The target was EACC1, an effector-associated constant component from Streptomycetaceae, with this sequence: MDVRIRIECTDAAEGNAAELTEAFADWLGEDRAVAAHADIRKVRQPRNDGGMSGDVLSWISLGTSSGFSAAALAYSHLSYRASLPRRVQAATRLVIERGSTRVTIEGGSADDVSRIAQALGAAELAGPAASADPLA

The starting design was an 89-residue minibinder: SPADLAKFKTELEAGFEERLEKYSDEVSPDGLDLMIKVLANFLKGAAAEPAAMSADQLEELKDSPLDNTDRALAERAEVEKAEAEAANN

Predicted structure:
């Protein structure tokens, strides 16, 4: 199944989102527990700004396969956030989209670990299958 | 099983502590505390899931958090060094 992932920034760090998303894709590619069970692709789209810039990273496409672990993804994300400058950590959030479901992760709390698993339809963390946020 | 989860937690905490010690001279106390919170929140979140994970799944999961802890601490050391150099410039 395909999952879209990106880093969004608050107004204070708004210019960094594409760069942080690209770095996260590289971080995930080095995580063997994630990369062994997922196809990680960087998806770029042309900017509509009069042709001044080339393609920018829009999201990470994560094609998960049998054996994929939502817990491994959650720890990879939490550790990635912890690796960033403190100001950047506070100004970023993770957005996960699967189909019509969108989940935004703003911190590194235990609730956020569960929300990542839920966003991925996470049989492997054995949460209930039921409640996805219906936002598009 | 509960016993498999307890073993997993004990081994992960021991390996995590070794990595904190490895970086204790390179990463600030605040940076080390941040990593402690990352592990604590992960274990709390993972423990909230039913014991659906087999011993094989736990064994596969064990090495990734420790490798990621190493990467995060190494990056924190570099970030804190660069910030100190910028402040002195």
């Amino acid at each position: 199944m395909d999952v879209r992932i990106r880093i969004e920034c608050t107004d204070a760090a708004e210019g960094n989102a594409a760069e942080l998303t690209e770095a996260f894709a590289d971080w995930l590619g080095e995580d063997r527990a994630v990369a062994a069970h997922a196809d990680i692709r960087k998806v770029r789209q042309p900017r509509n700004d009069g042709g001044m810039s080339g393609d920018v990273l829009s999201w990470i496409s994560l094609g998960t396969s049998s054996g994929f672990s939502a817990a491994a993804l959650a720890y990879s994300h939490l550790s990635y956030r912890a690796s960033l400058p403190r100001r950047v950590q506070a100004a970023t959030r993770l957005v996960i989209e699967r189909g019509s479901t969108r989940v935004t992760i703003e911190g590194g709390s235990a609730d956020d670990v569960s929300r990542i698993a839920q966003a991925l339809g996470a049989a492997e963390l054995a949460g209930p299958a039921a409640s996805a946020d219906p936002l598009a | 099983s509960p016993a498999d989860l307890a073993k997993f937690k004990t081994e992960l905490e021991a390996g995590f502590e070794e990595r904190l010690e490895k970086y204790s001279d390179e990463v600030s106390p605040d940076g080390l505390d941040l990593m402690i919170k990352v592990l604590a929140n992960f274990l709390k979140g993972a423990a909230a899931e039913p014991a659906a994970m087999s011993a094989d799944q736990l064994e596969e999961l064990k090495d990734s958090p420790l490798d990621n802890t190493d990467r995060a601490l190494a990056e924190r050391a570099e970030v804190e060094k660069a910030e100190a150099e910028a402040a002195n410039n």

The site was mostly helical. At its center, target residues A71, A72, Y75 and L78 formed a largely nonpolar surface. A polar flank held target E30, D31 and H37, next to W27, and the site extended to the target's A82–P85 and G108–A110 stretches. The binder covered it with its second and third helices.

All the structures and binding changes here came from a computational model assessing predicted interfaces, and none was measured. Each variant was built on the best design so far, the incumbent, and its mutations were carried forward only if it became the new incumbent.

The first variant made L61A in the binder's third helix, where the leucine rested against target A72. Predicted affinity was lower. Alanine kept no steady contact with the target, which suggests that the position needed a longer nonpolar side chain to reach a surface made of small residues.

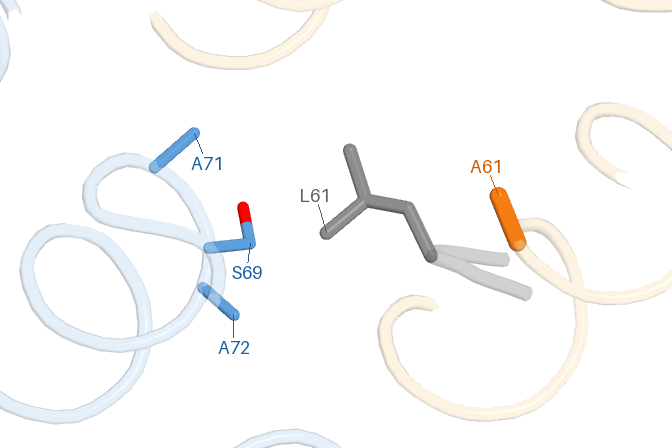
L61A near target S69, A71 and A72, with the old side chain in gray, the new one in orange and target residues in blue. Dashes in these pictures mark polar contacts in a single prediction; the text follows the consensus of the predictions, so the two can differ.

Next, E49F was paired with N68W. Binder E49, in the second helix, only grazed target L125, while N68, in the third, hydrogen-bonded to target D31 and lay against Y75. The result was a large predicted loss, and the binder could no longer be placed with confidence. Tryptophan may have been too bulky for the asparagine's polar niche, though either mutation could have been responsible.

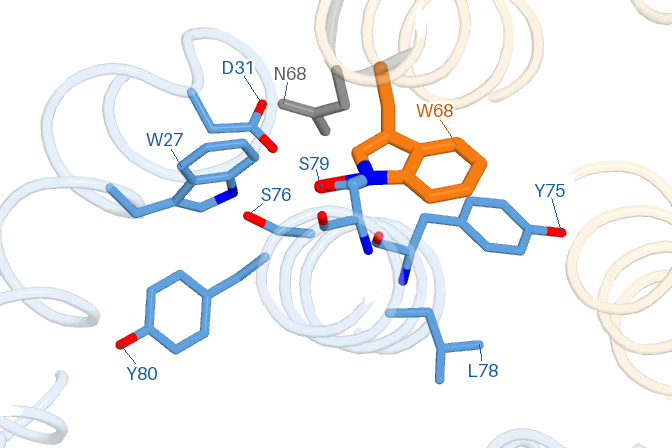
N68W among target residues including W27, D31, Y75 and S79.

F16W and A72K enlarged two binder residues: F16, in the first helix, which brushed target Y75, and A72, in the third, which sat against target S79. Together they were predicted to be very harmful. No reliable binding arrangement emerged. A long, charged lysine is plausibly hard to fit where a methyl group had been, but its effect could not be separated from the tryptophan's.

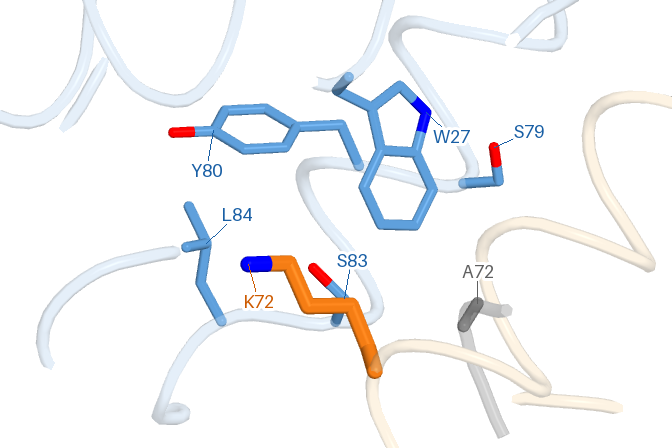
A72K overlaid on the incumbent's pose, near target W27, S79, Y80 and S83.

R71N replaced a third-helix arginine that lay against target W27 and E30, hydrogen-bonded to the W27 backbone and formed a salt bridge with E30. Predicted affinity was far lower, and the complex became uncertain. Asparagine has neither arginine's reach nor its positive charge, so it probably could not maintain those interactions.

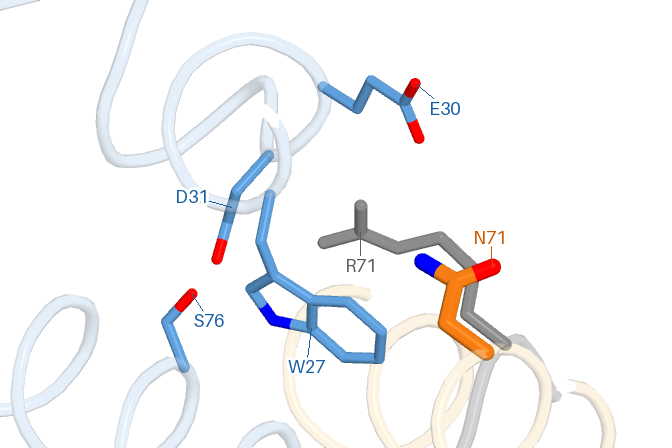
R71N overlaid on the incumbent's pose, with target W27, E30, D31 and S76.

Binder A72, the neighbor of target S79, was then changed alone, as A72M. This gave a predicted loss. Methionine still touched S79, and binder E49 picked up a contact with target A71, so the contacts did not explain the drop. Limited room at position 72 would fit both this result and the earlier lysine variant.

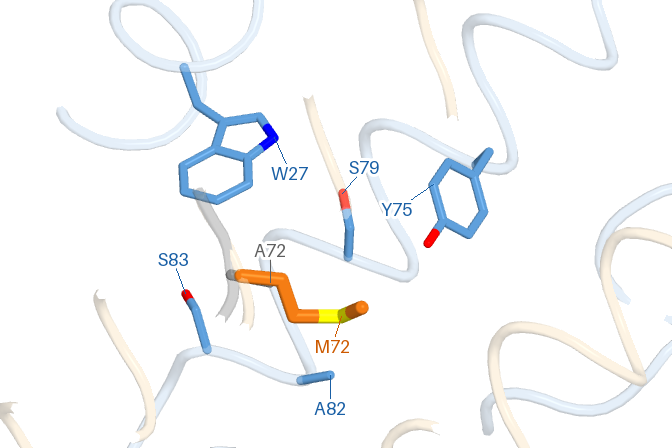
A72M beside target W27, Y75, S79, A82 and S83.

E49R and L61K put positive charges in place of the glutamate that skimmed target L125 and the leucine that met target A72. A large predicted loss followed, with no dependable placement of the binder. Lysine at 61 would bring a charge to a nonpolar contact, a reasonable suspect given L61A, although the charge reversal at 49 may also have mattered.

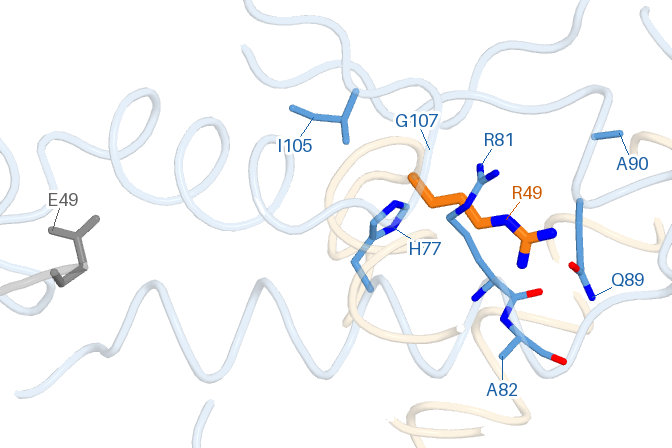
E49R overlaid on the incumbent's pose, with target residues including H77, R81 and Q89.

K44E reversed the charge of a second-helix lysine that touched target A110. Predicted affinity was higher, and this variant became the incumbent. Glutamate touched the same alanine, leaving no new contact to account for the gain. A better balance of charge, within the binder or toward the target, is one possibility.

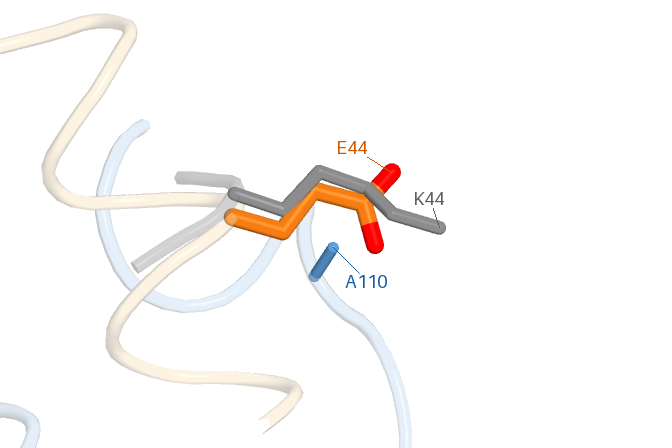
K44E next to target A110.

On that background, F16Y and F42Y each added a hydroxyl to an aromatic ring. Binder F16 lay at the fringe of target Y75, and F42, in the second helix, pressed against target A71 and Y75. The pair was predicted to be very harmful. Yet binder Y42 kept both contacts, Y16 hydrogen-bonded to target Y75, and binder N41 gained a contact with target G108. Stripping water from a hydroxyl to bury it may have cost more than the new bond repaid.

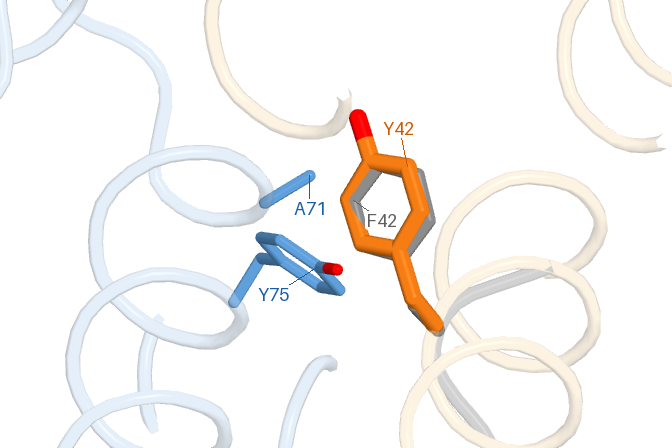
F42Y against target A71 and Y75.

V79R changed a valine late in the third helix that leaned on target P85. It produced a large predicted loss. Arginine kept that contact and added a hydrogen bond to the backbone of target S83, and binder N41 gained a contact with target G108. However, binder E75 lost its contact with S83, so the longer side chain may have crowded its neighbor.

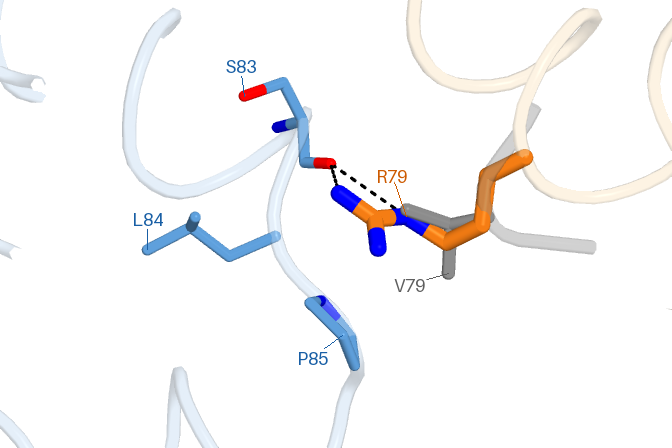
V79R with target S83, L84 and P85.

E78K reversed a charge on the third helix, at a position with no steady target contact. The mutation was predicted to be harmless but no real help, and the incumbent stayed. Lysine found no partner either, as would be expected of a side chain facing solvent.

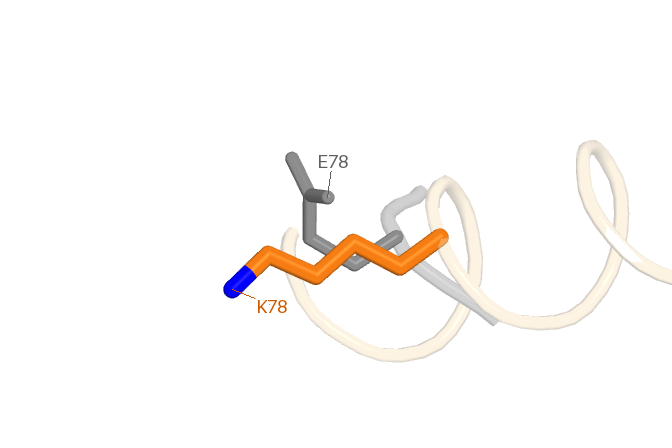
E78K, with no target residue close enough to draw.

E49Q came together with M53D. In the incumbent, binder E49 lightly touched target V113, S114 and A117, and M53, in a loop, just reached target S69. Predicted affinity was much lower, and the binder's position became unclear. Such faint contacts did little to explain it. Removing one negative charge and adding another nearby might have disturbed the turn between the helices.

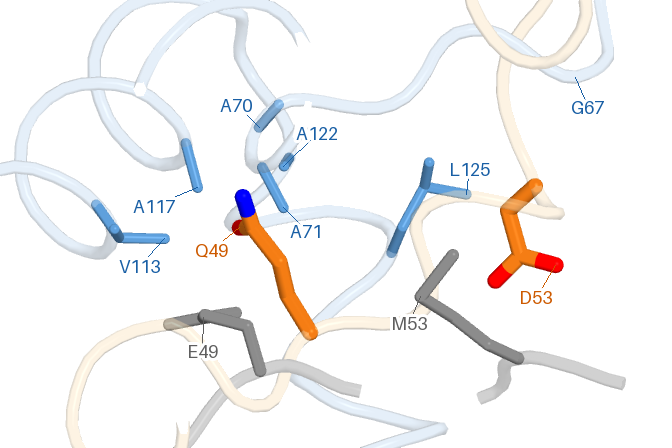
E49Q and M53D overlaid on the incumbent's pose, with target residues including A70, A71, V113 and A117.

S64I swapped out a third-helix serine that hydrogen-bonded to target D31. The predicted loss was large, and no trustworthy model of the complex resulted. Isoleucine's side chain cannot make that bond, and its branched hydrocarbon would probably sit poorly against a charged aspartate.

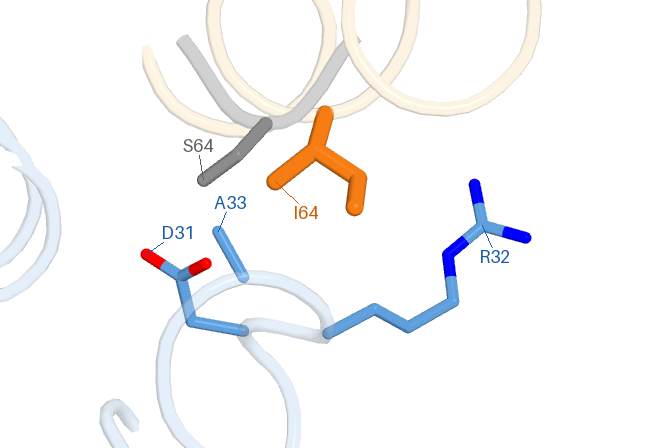
S64I beside target D31, R32 and A33.

Near the end of the third helix, E83Y replaced a glutamate that made only glancing contact with target P85. It was predicted to be very harmful. The binding arrangement was uncertain, and the contacts offered no explanation for so large an effect at the edge of the site.

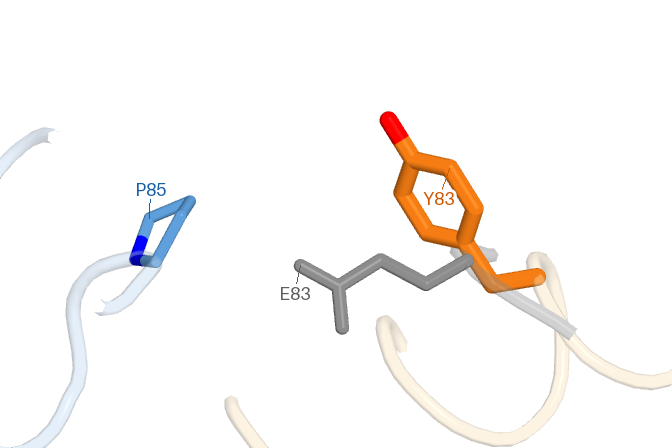
E83Y overlaid on the incumbent's pose, near target P85.

N41Y and N68Q altered two binder asparagines. N41, in the second helix, touched target S109 at this stage, while N68 held its hydrogen bond to target D31 and its contact with Y75. Predicted affinity came out far lower. Binder Y41 met target A110 instead, and Q68 stayed against both partners but lost the bond. Binder L61 also left target A72, while E83 gained a hydrogen bond to the backbone of target R86. The larger side chains may have shifted the binder out of register.

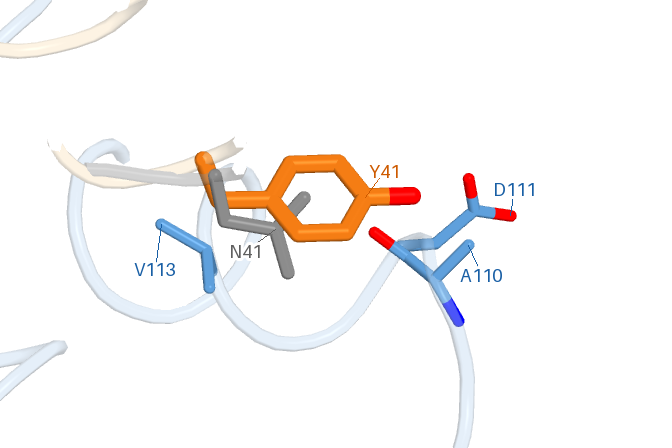
N41Y with target A110, D111 and V113, the earlier binder overlaid on the new pose.

K9I placed a nonpolar residue in the first helix, where the lysine had no steady contact with the target. This brought a predicted gain, and K9I joined K44E in the incumbent. Isoleucine made no steady target contact either, though binder N41 gained one with target G108. The benefit was probably indirect, perhaps through better packing among the binder's own helices.

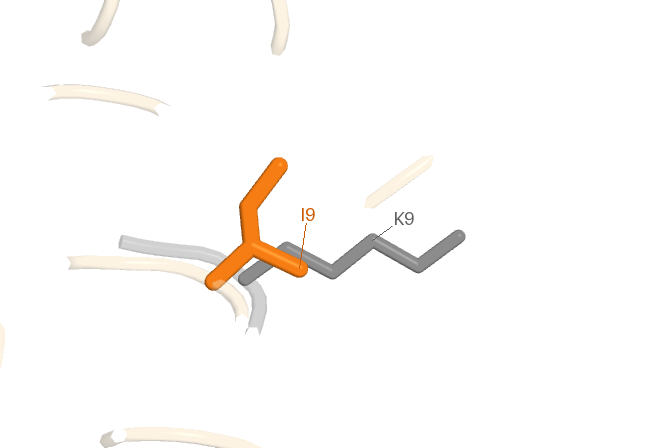
K9I, with no target residue near enough to show.

N41M and R71K followed. Binder N41 now lay along target G108, S109 and A110, and R71 still engaged target W27 and E30. The combination was a large predicted loss and left the binder without a convincing placement. Lysine keeps the charge but lacks arginine's flat, hydrogen-bonding head, and methionine gives up a compact amide. Either difference could have mattered.

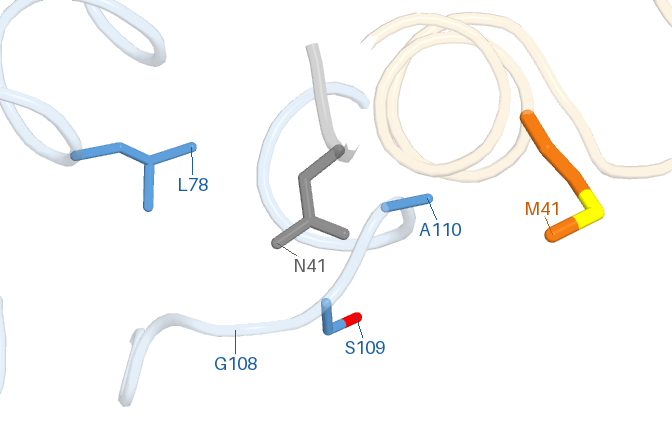
N41M overlaid on the incumbent's pose, with target L78, G108, S109 and A110.

P65S and E75Q both fell in the third helix, where the proline contacted target Y75 and the glutamate contacted target S83. Predicted affinity was far higher, and both mutations entered the incumbent. The new residues kept the same partners, and binder E60 added a contact with target A33. Serine restores a backbone hydrogen-bond donor that proline lacks, which may have relaxed the helix, while glutamine may have been easier to bury than a charged glutamate. Neither was tested alone.

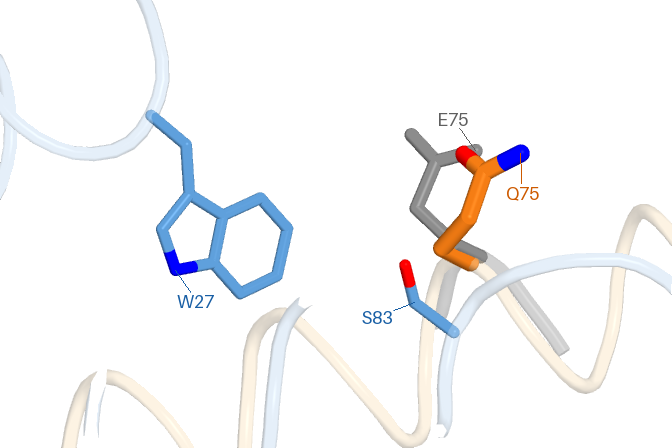
E75Q with target W27 and S83.

L34E was then combined with S65P, which restored the proline. Binder L34, in the second helix, rested on target R86, and S65 on target Y75. The pair was predicted to be very harmful. Binder E34 formed a salt bridge with target R86, P65 still touched Y75, and binder Q75 gained a hydrogen bond to target S83. But binder E49 lost the hydrogen bonds it had by then made to the backbone of target A70 and A71. The result fit a cost for proline, although losing leucine's nonpolar surface could also explain it.

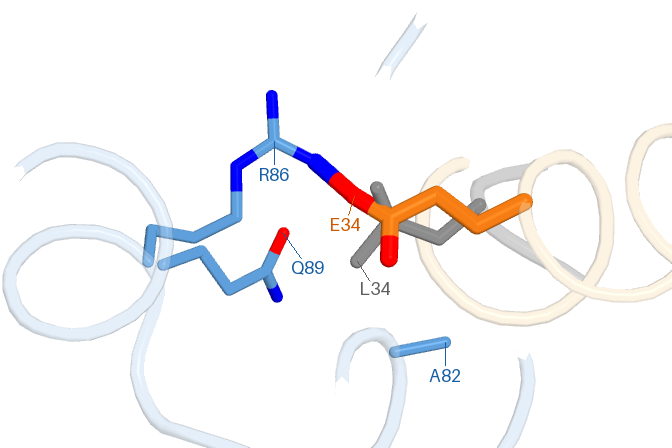
L34E near target A82, R86 and Q89.

Q75M exchanged the binder glutamine facing target S83 for a nonpolar side chain of similar length. Predicted affinity was essentially unchanged, so the incumbent kept its glutamine. Methionine held the S83 contact, and binder L34 gained one with target A82. The amide therefore seemed dispensable at this position.

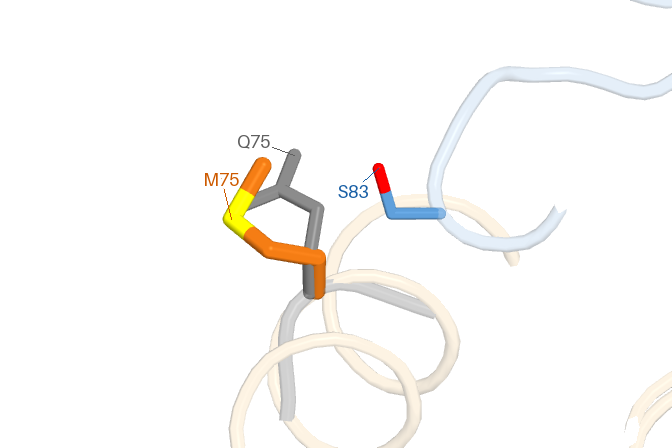
Q75M beside target S83.

The best design overall carried K9I, K44E, P65S and E75Q. Its interface was modelled with confidence, and its predicted affinity was far higher than that of the starting design.

Its sequence was: SPADLAKFITELEAGFEERLEKYSDEVSPDGLDLMIKVLANFLEGAAAEPAAMSADQLEELKDSSLDNTDRALAQRAEVEKAEAEAANN

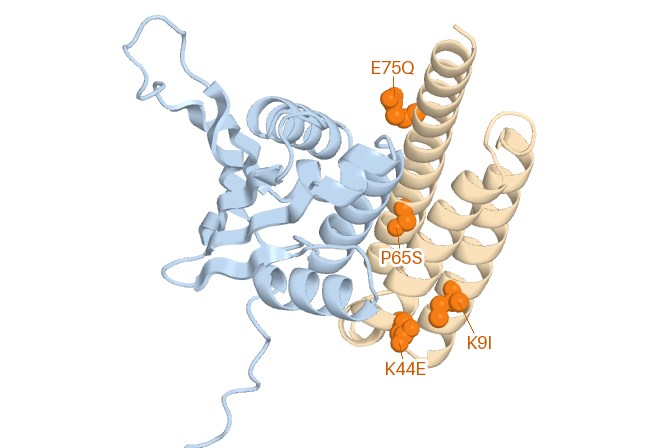
The final complex, with the target in pale blue, the binder in pale orange and the side chains changed from the start as orange spheres.

For this target, the predictions favored a nonpolar center. Binder V38, F42 and L61 covered target A71, A72, Y75 and L78, and position 61 did better with leucine's reach than with alanine. On the acidic flank they favored closely fitted polar groups: binder S64 and N68 hydrogen-bonding to target D31, and an arginine at 71 linking target E30 to the W27 backbone. Compact side chains suited binder 72, with alanine against target S79, and 79, with valine against target P85.

Around the rim, the final model had hydrogen bonds from binder N41 to target G108, from E49 to target S69–A71, from E60 to target H37, and from R76 to target A82 and L84, though none of these positions was mutated alone. The predictions also favored isoleucine at binder 9, glutamate at 44, and serine in place of proline at 65 together with an uncharged glutamine or methionine at 75. They argued against adding bulk at the close contacts, putting charges or hydroxyls into the nonpolar center, and trusting a new hydrogen bond or salt bridge by itself, since several variants gained one and still had much lower predicted affinity.